# Fitting a Minibinder to a HicB-like Antitoxin Domain

The surface covered by the binder had two parts: a set of β-strands with their adjoining loops, and a helical region, each displaying a mixture of nonpolar and charged side chains. It belonged to a HicB-like antitoxin of toxin-antitoxin system domain-containing protein from unclassified Candidatus Omnitrophota, and the sequence used may represent a single domain of that protein.

Target sequence: MKPKNAWYTSGMEHATVTANIPVIFMKEGDIFVCTSPALDLVSHGDSFEDAYKSFKTTLHLFVAEVTRMGTWDKVLSDCGWKKAHKKFSPPEIIGEDIQSIEIPVSV

Starting minibinder, 63 residues: LIRQISREAYELIKAAETGDEEKIEIARKFFEDAIEKYKDENLQVFLKAKVQYKIFEELVKKL

A model of the two together, with the target as the first chain:
């Protein structure tokens, strides 16, 4: 993926910043779902591996398109990233929990 | 919105994977409509629809 979607961080100063985003895996019936709430990106597959591979492809293409359009500030702001001194901080997952709900059933 | 559209995109791409021309055209129509509808309405959905359309186009090229 080197030339199209990679920014090298070889210790040289450059105009990019690395950001880490959380990735969550779920199932919707027999379909695997891979998502990142930091970018509202969602991909699906018929296996864990397929969904994750699809997510990586989607992420790569998304990064390339946002870069090409020059829309990073709005995209990240819309996703809840915070900007200070020209750097964006991603939202972080700080925990998980389980809650129970009751869902009405129609006859 | 994004989850629903992403699920529909996945289902349509899987259907088009069979090479059935009718299913390919249904999928193409879906992506073209989504891109046009959200172009000025929702940047996030617009971008994600474009990405899914590119994935779809690459699939069709290999059929």

All structures and outcomes described here were computed, and none was verified in the laboratory.

In the starting model, binder helix 1 lay against the strand region through Ile2, Arg3, Ser6, Arg7 and Tyr10. Binder helix 3, from Leu43 to Ile55, mainly faced the helical region. Each trial introduced one or two mutations into the incumbent, the best design up to that point, and was compared with it. Mutated residues always belonged to the binder.

## Trial 1: Gln44Lys

Gln44Lys was predicted to bind far more weakly, and the starting design remained the incumbent. The glutamine, in helix 3, had formed a hydrogen bond to the backbone of target Val75. Lysine instead made a salt bridge with target Asp40 and lay against target Asp78 and Cys79. An ion pair does not always repay the cost of removing water from its charges, which may have been the difficulty here, although the contacts alone did not explain so large a loss.

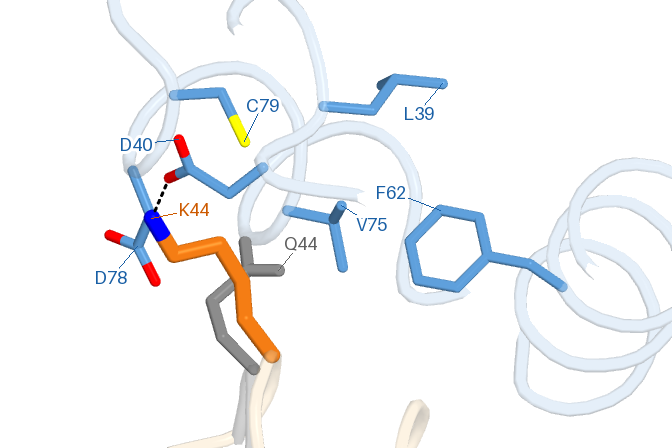
Gln44Lys near target Asp40, Val75, Asp78 and Cys79, with the old side chain in gray, the new one in orange and target residues in blue. Throughout, dashed lines are the polar contacts of just the one model drawn; the discussion ignores those that don't recur across predictions.

## Trial 2: Arg3Leu

With Arg3Leu, predicted affinity fell, and the mutation was discarded. This helix 1 arginine had both rested on target Val42 and formed a salt bridge with target Glu28. Leucine preserved only the nonpolar contact. New interactions elsewhere, from binder Tyr10 to target Asp46 and from binder Ile55 to target Thr58, did not make up the difference, suggesting that the charge pairing at position 3 was useful.

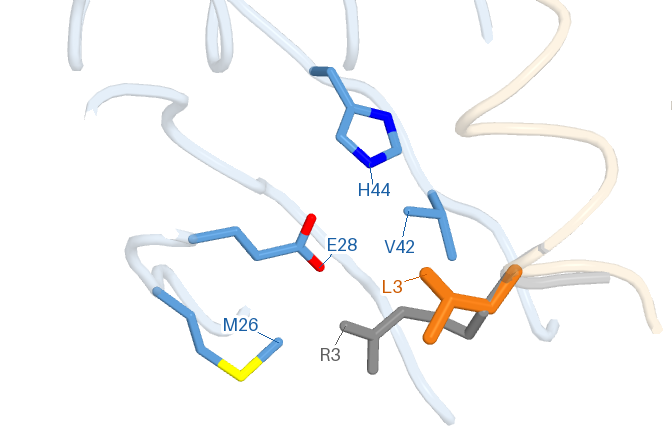
Arg3Leu with target Met26, Glu28, Val42 and His44.

## Trial 3: Glu11Leu

Glu11Leu left predicted binding about the same and was not adopted. Glutamate at this helix 1 position only grazed target Ile31, and leucine did no more, although binder Arg3 picked up a contact with target Met26. A more hydrophobic side chain apparently offered little when it still failed to settle against its nonpolar neighbor.

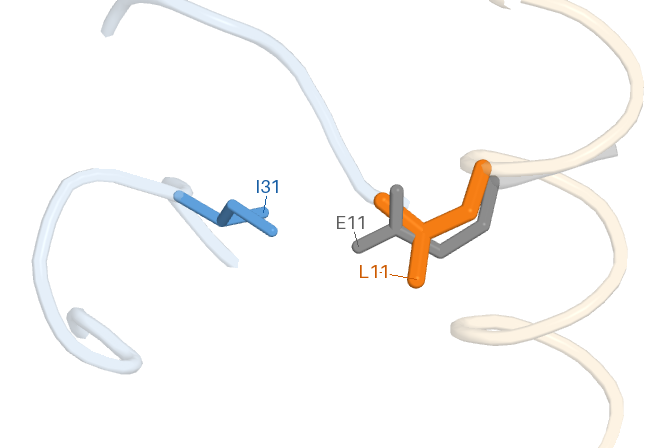
Glu11Leu beside target Ile31.

## Trial 4: Leu43Glu and Gln44Arg

Together, Leu43Glu and Gln44Arg produced a large predicted loss, and neither was kept. In the incumbent, binder Leu43 nestled against target Thr71, Lys74 and Val75, while binder Gln44 bonded to the backbone of that same valine. The variant could not be placed reliably on the target, so its contacts were unknown. A carboxylate may have suited the leucine's site poorly, and a positive charge at position 44 had already fared badly, but the two effects could not be separated.

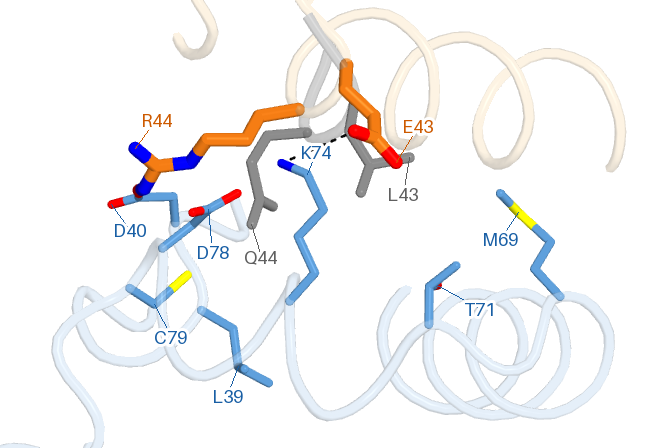
Leu43Glu and Gln44Arg amid target Asp40, Met69, Thr71, Lys74 and Asp78.

## Trial 5: Tyr10Val

The Tyr10Val variant was expected to be a much weaker binder, so tyrosine stayed. Its ring had reached from helix 1 across target Ile31, His44 and Gly45. With valine, the model gave no dependable binding arrangement. Glycine leaves a strand's backbone open to a flat ring, and the short, branched valine probably could not cover that surface.

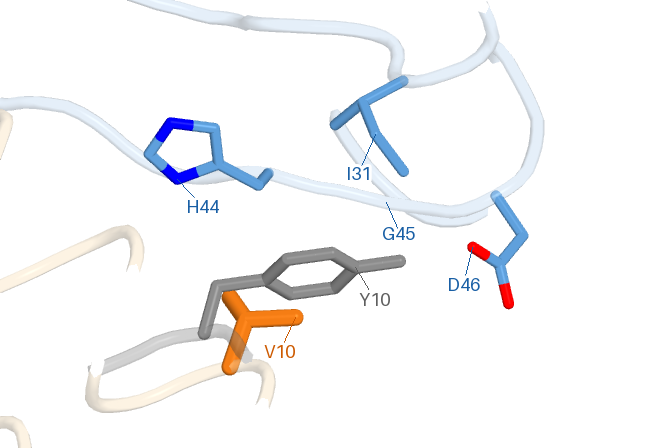
Tyr10Val with target Ile31, His44, Gly45 and Asp46.

## Trial 6: Lys48Phe

Lys48Phe was predicted to bind more tightly and became the incumbent. The helix 3 lysine had donated hydrogen bonds to the backbone of target Leu39 and Asp40 while lying against target Asp40, Leu41 and Phe62. Phenylalanine gave up those bonds and settled against target Leu41, Val42 and Thr58. This largely nonpolar site plausibly accommodated a ring more readily than a charged amino group.

Elsewhere, binder Ile2 gained contact with target Val42, and binder Tyr10 both touched and hydrogen-bonded to target Asp46. Binder Gln44 lost its bond to target Val75, which indicated that this particular bond was dispensable.

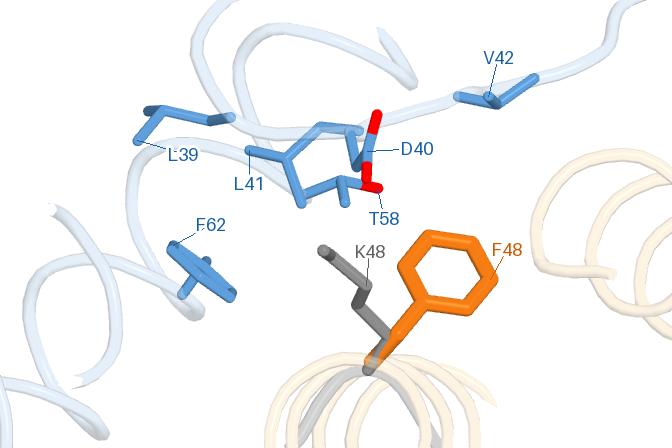
Lys48Phe among target Leu39, Asp40, Leu41, Val42, Thr58 and Phe62.

## Trial 7: Tyr10His

Predicted affinity held steady with Tyr10His, and the incumbent was retained. Like tyrosine, histidine covered target His44 and Gly45 and hydrogen-bonded to target Asp46. It no longer reached target Ile31 but added a bond to the backbone of target His44. Contacts from binder Ile2 to target Val42 and from binder Arg7 to target Ile31 also disappeared. Set beside the valine result, this suggested that a flat ring with a polar group mattered more than tyrosine itself.

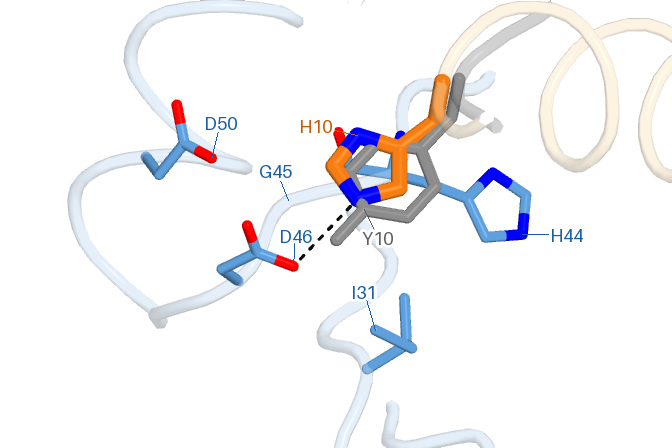
Tyr10His alongside target Ile31, His44, Gly45 and Asp46.

## Trial 8: Ile2Val

Ile2Val made no appreciable difference to predicted binding and was not carried forward. Isoleucine, near the start of helix 1, touched target Asp40 and Val42, whereas the smaller valine reached only the aspartate. The extra nonpolar contact therefore seemed to contribute little.

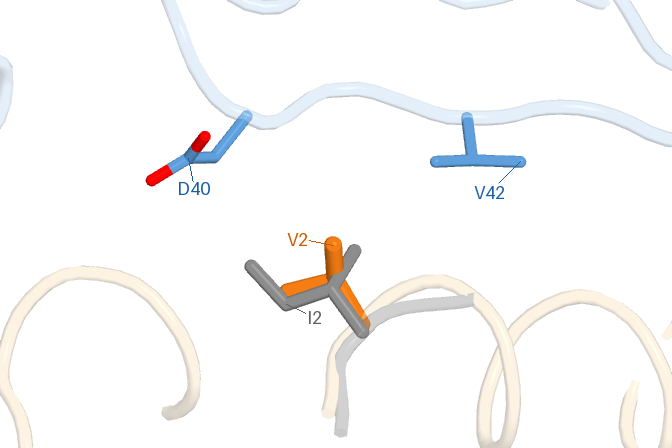
Ile2Val next to target Asp40 and Val42.

## Trial 9: Tyr10Arg and Leu47Lys

The combination of Tyr10Arg and Leu47Lys was predicted to impair binding severely and was rejected. It removed both the ring that covered the target's strands and a helix 3 leucine seated against target Phe62, Val66 and Met69. The resulting complex was too uncertain for its contacts to be read. Burying lysine among hydrophobic side chains was probably costly, but losing the ring could also have accounted for the result.

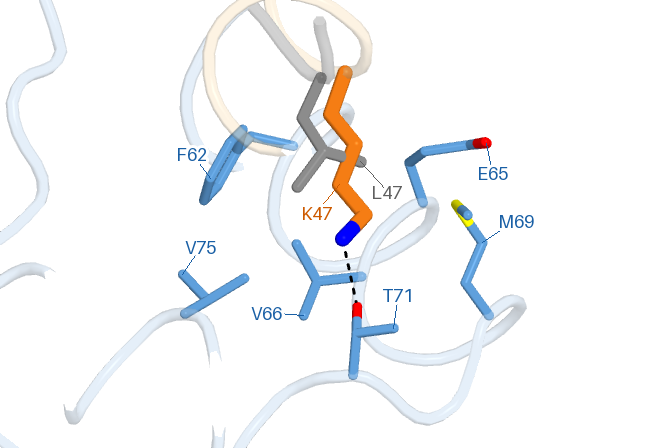
Leu47Lys facing target Phe62, Glu65, Val66 and Met69.

## Trial 10: Val45Ala

Val45Ala brought a predicted gain and joined Lys48Phe in the incumbent. Neither valine nor alanine at this helix 3 position made a persistent contact with the target, so the interface offered no direct explanation. Alanine favors helical structure more than β-branched valine does, and it may have steadied the helix that presented the neighboring interface residues.

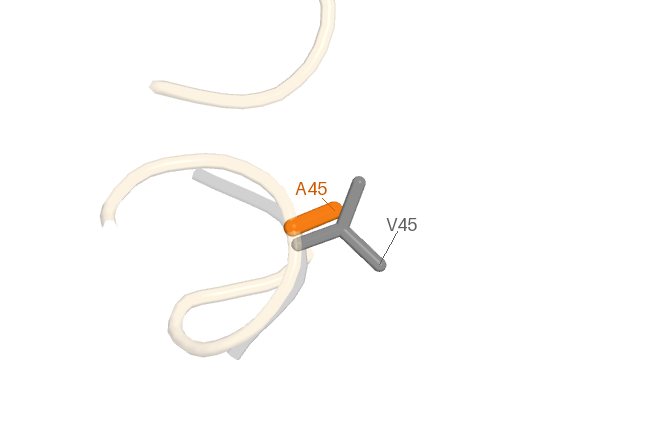
Val45Ala, with no target residue near enough to be shown.

## Trial 11: Leu47Tyr and Phe48Trp

When Leu47Tyr and Phe48Trp were introduced together, predicted affinity fell sharply, and the incumbent stood. Tyrosine kept the leucine's contacts with target Phe62, Glu65, Val66 and Met69, reached target Val75 and hydrogen-bonded to target Thr71. Tryptophan bonded to the backbone of target Val42 but lost the phenylalanine's close fit against target Leu41, Val42 and Thr58.

Binder Arg3 and Phe46 also lost contact with target Val42 and Met69, respectively, and binder Tyr10 traded packing against target Asp46 for a bond to its backbone. The larger rings may have disturbed the fit more than new hydrogen bonds could offset, though neither could be blamed individually.

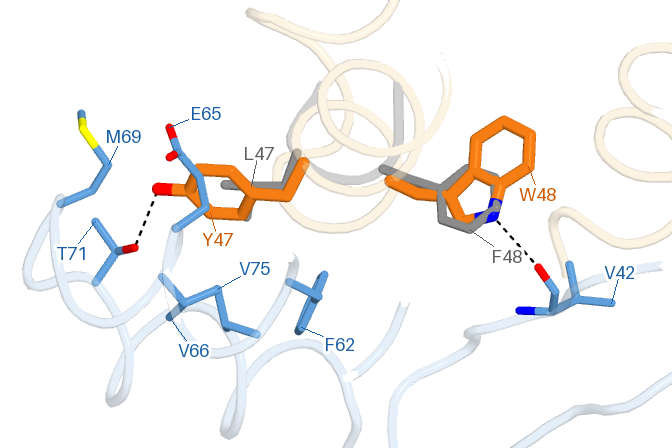
Leu47Tyr and Phe48Trp with target Val42, Phe62, Val66, Met69, Thr71 and Val75.

## Trial 12: Lys54Met

Lys54Met was expected to bind about as well as the incumbent, which stayed in place. The helix 3 lysine leaned on target Leu61, whereas methionine leaned on target Glu65. This looked like an even exchange of contacts and suggested that position 54 did not require a positive charge.

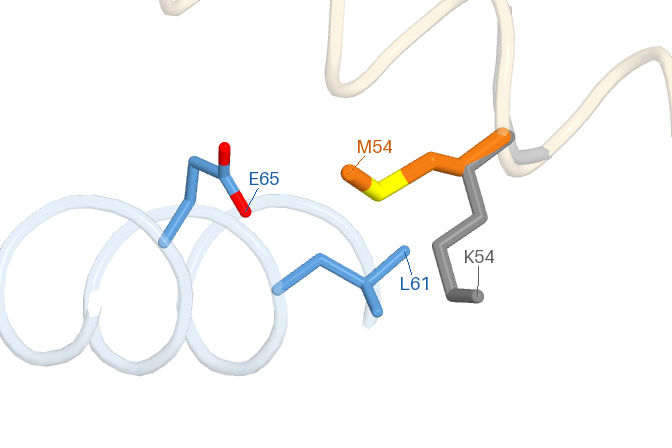
Lys54Met near target Leu61 and Glu65.

## Trial 13: Glu11Tyr and Leu47Ile

Glu11Tyr with Leu47Ile was predicted to improve binding, and both mutations entered the incumbent. Tyrosine rested against target Ile31, which glutamate had only brushed, while binder Arg7 lost its contact with that residue. Isoleucine preserved the leucine's contacts with target Phe62, Glu65, Val66 and Met69. The ring may have supplied reach that leucine had lacked at position 11, or isoleucine may have fitted its hydrophobic site better. Neither mutation was tried alone, so the credit belonged to the pair.

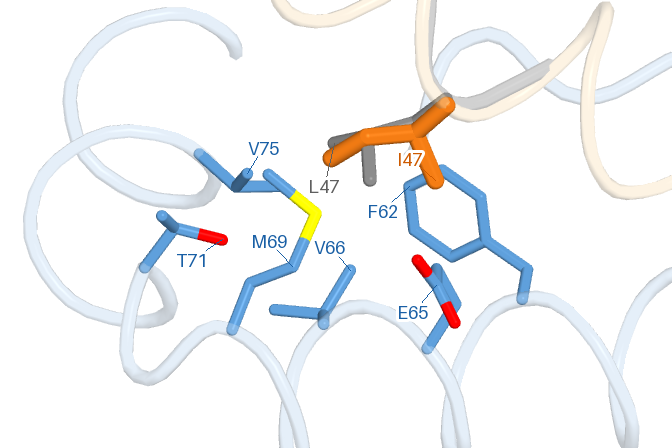
Leu47Ile against target Phe62, Glu65, Val66 and Met69.

## Trial 14: Ile47His and Lys50Phe

The variant carrying Ile47His and Lys50Phe was predicted to bind more weakly and was set aside. Histidine stayed against target Phe62, Val66 and Met69 and bonded to target Thr71, but no longer touched target Glu65. Phenylalanine kept the lysine's contact with that glutamate without its salt bridge, and binder Lys54 parted from target Leu61. A polar ring in a hydrophobic site and a missing ion pair were both plausible causes.

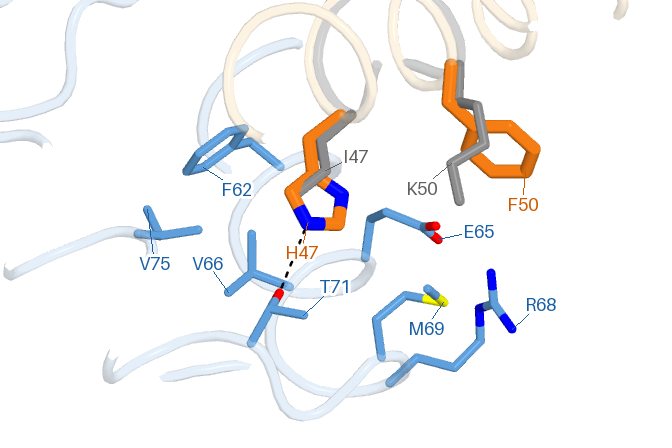
Ile47His and Lys50Phe with target Phe62, Glu65, Val66, Arg68, Met69 and Thr71.

## Trial 15: Ser6Asn

A large predicted loss followed Ser6Asn, and serine was retained. This small helix 1 residue had sat against target Val42, forming hydrogen bonds to its backbone and to target His44. Asparagine touched both residues and still bonded to the histidine, but the backbone bond was gone, as was the contact between binder Arg7 and target His44. The longer side chain probably lacked room where the helix approached the strand.

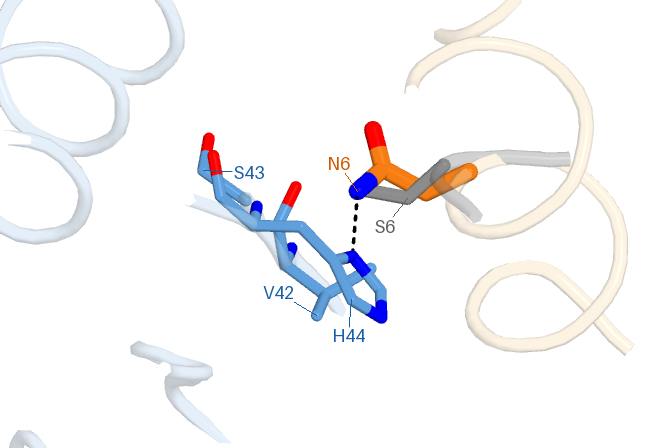
Ser6Asn beside target Val42, Ser43 and His44.

## Trial 16: Lys50Asp

Lys50Asp lowered predicted affinity greatly and was not kept. The lysine had formed a salt bridge with target Glu65, despite lying close to the positive charge of target Arg68. Aspartate replaced that bridge with a negative charge beside the glutamate. Binder Gln52 gained a hydrogen bond to target Thr58, while binder Lys54 lost contact with target Leu61. Of the target's charged neighbors, the glutamate appeared to set the preference at this position.

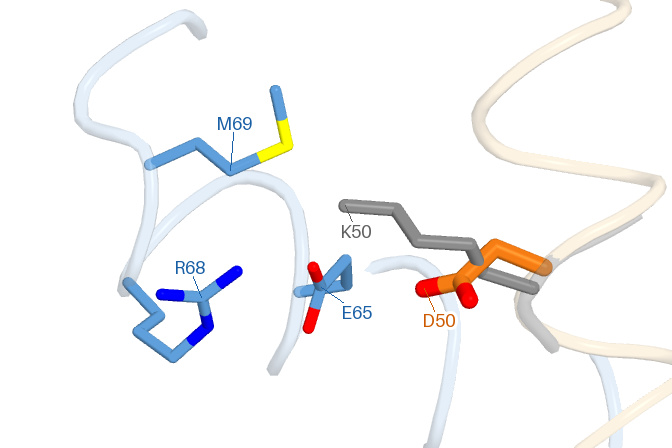
Lys50Asp near target Glu65, Arg68 and Met69.

## Trial 17: Leu43Ile and Ile55Thr

With Leu43Ile and Ile55Thr, the design was expected to be a weaker binder, and the incumbent was unchanged. Isoleucine at position 43 still met target Thr71 and Lys74 but missed target Val75. Binder Ile55 had lain against target Thr57 and Leu61, whereas threonine scarcely reached the leucine. Binder Gln44 also lost contact with target Phe62. Thinner nonpolar packing at both ends of the helix 3 contact surface probably explained the loss, in unknown proportions.

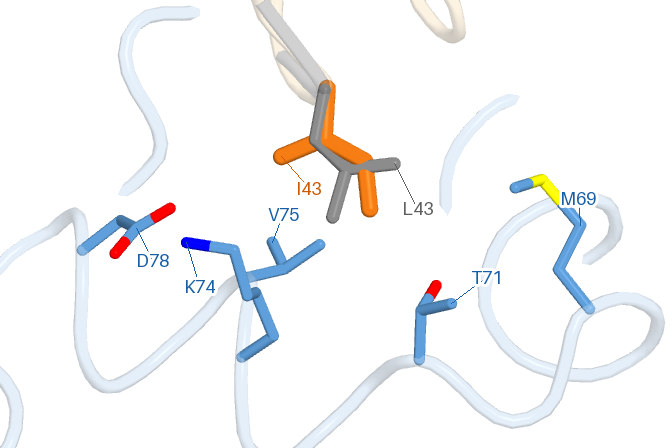
Leu43Ile with target Thr71, Lys74 and Val75.

## The final design

The best design was the incumbent established in trial 13, carrying Glu11Tyr, Val45Ala, Leu47Ile and Lys48Phe. It was predicted to bind far more tightly than the starting design, and its interface was modelled with confidence.

Final sequence: LIRQISREAYYLIKAAETGDEEKIEIARKFFEDAIEKYKDENLQAFIFAKVQYKIFEELVKKL

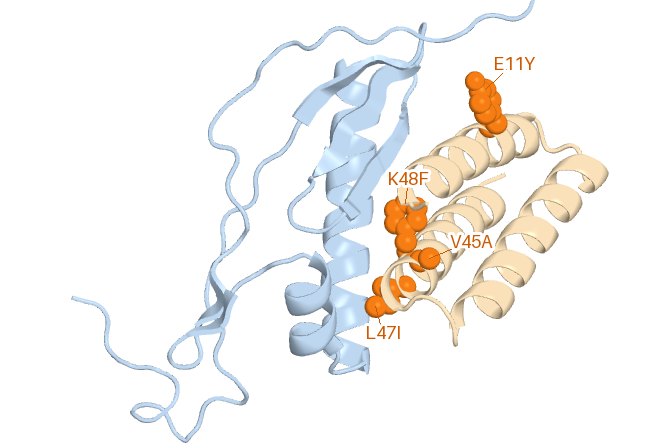
The whole final complex, with the target in pale blue, the binder in pale orange and the side chains that differ from the start as orange spheres.

## What the target wanted from a binder

Along the target's strands, the predictions favored closely fitted polar groups and flat rings on binder helix 1. Arginine at position 3 paired with target Glu28, as did the unvaried Arg7 of the binder. Position 6 favored a small serine able to bond to the backbone of target Val42. Position 10 accepted tyrosine or histidine, either of which covered target His44 and Gly45 and bonded to target Asp46. Tyrosine at position 11, against target Ile31, was part of a favorable pair of mutations.

On binder helix 3, the predictions favored hydrophobic side chains of the appropriate size: leucine at 43, isoleucine or leucine at 47, phenylalanine at 48 and isoleucine at 55, although the evidence for 43, 47 and 55 came only from paired mutations. They also favored neutral glutamine at 44, alanine at the noncontacting position 45, and lysine at 50 opposite target Glu65. Binder positions 2 and 54 tolerated the substitutions tried.

The changes to avoid, according to the predictions, were charged residues at binder positions 43, 44, 47 and 48, oversized rings at 47 and 48 together, a longer side chain at 6, loss of the ring at 10, and removal or reversal of the positive charges at 3 and 50.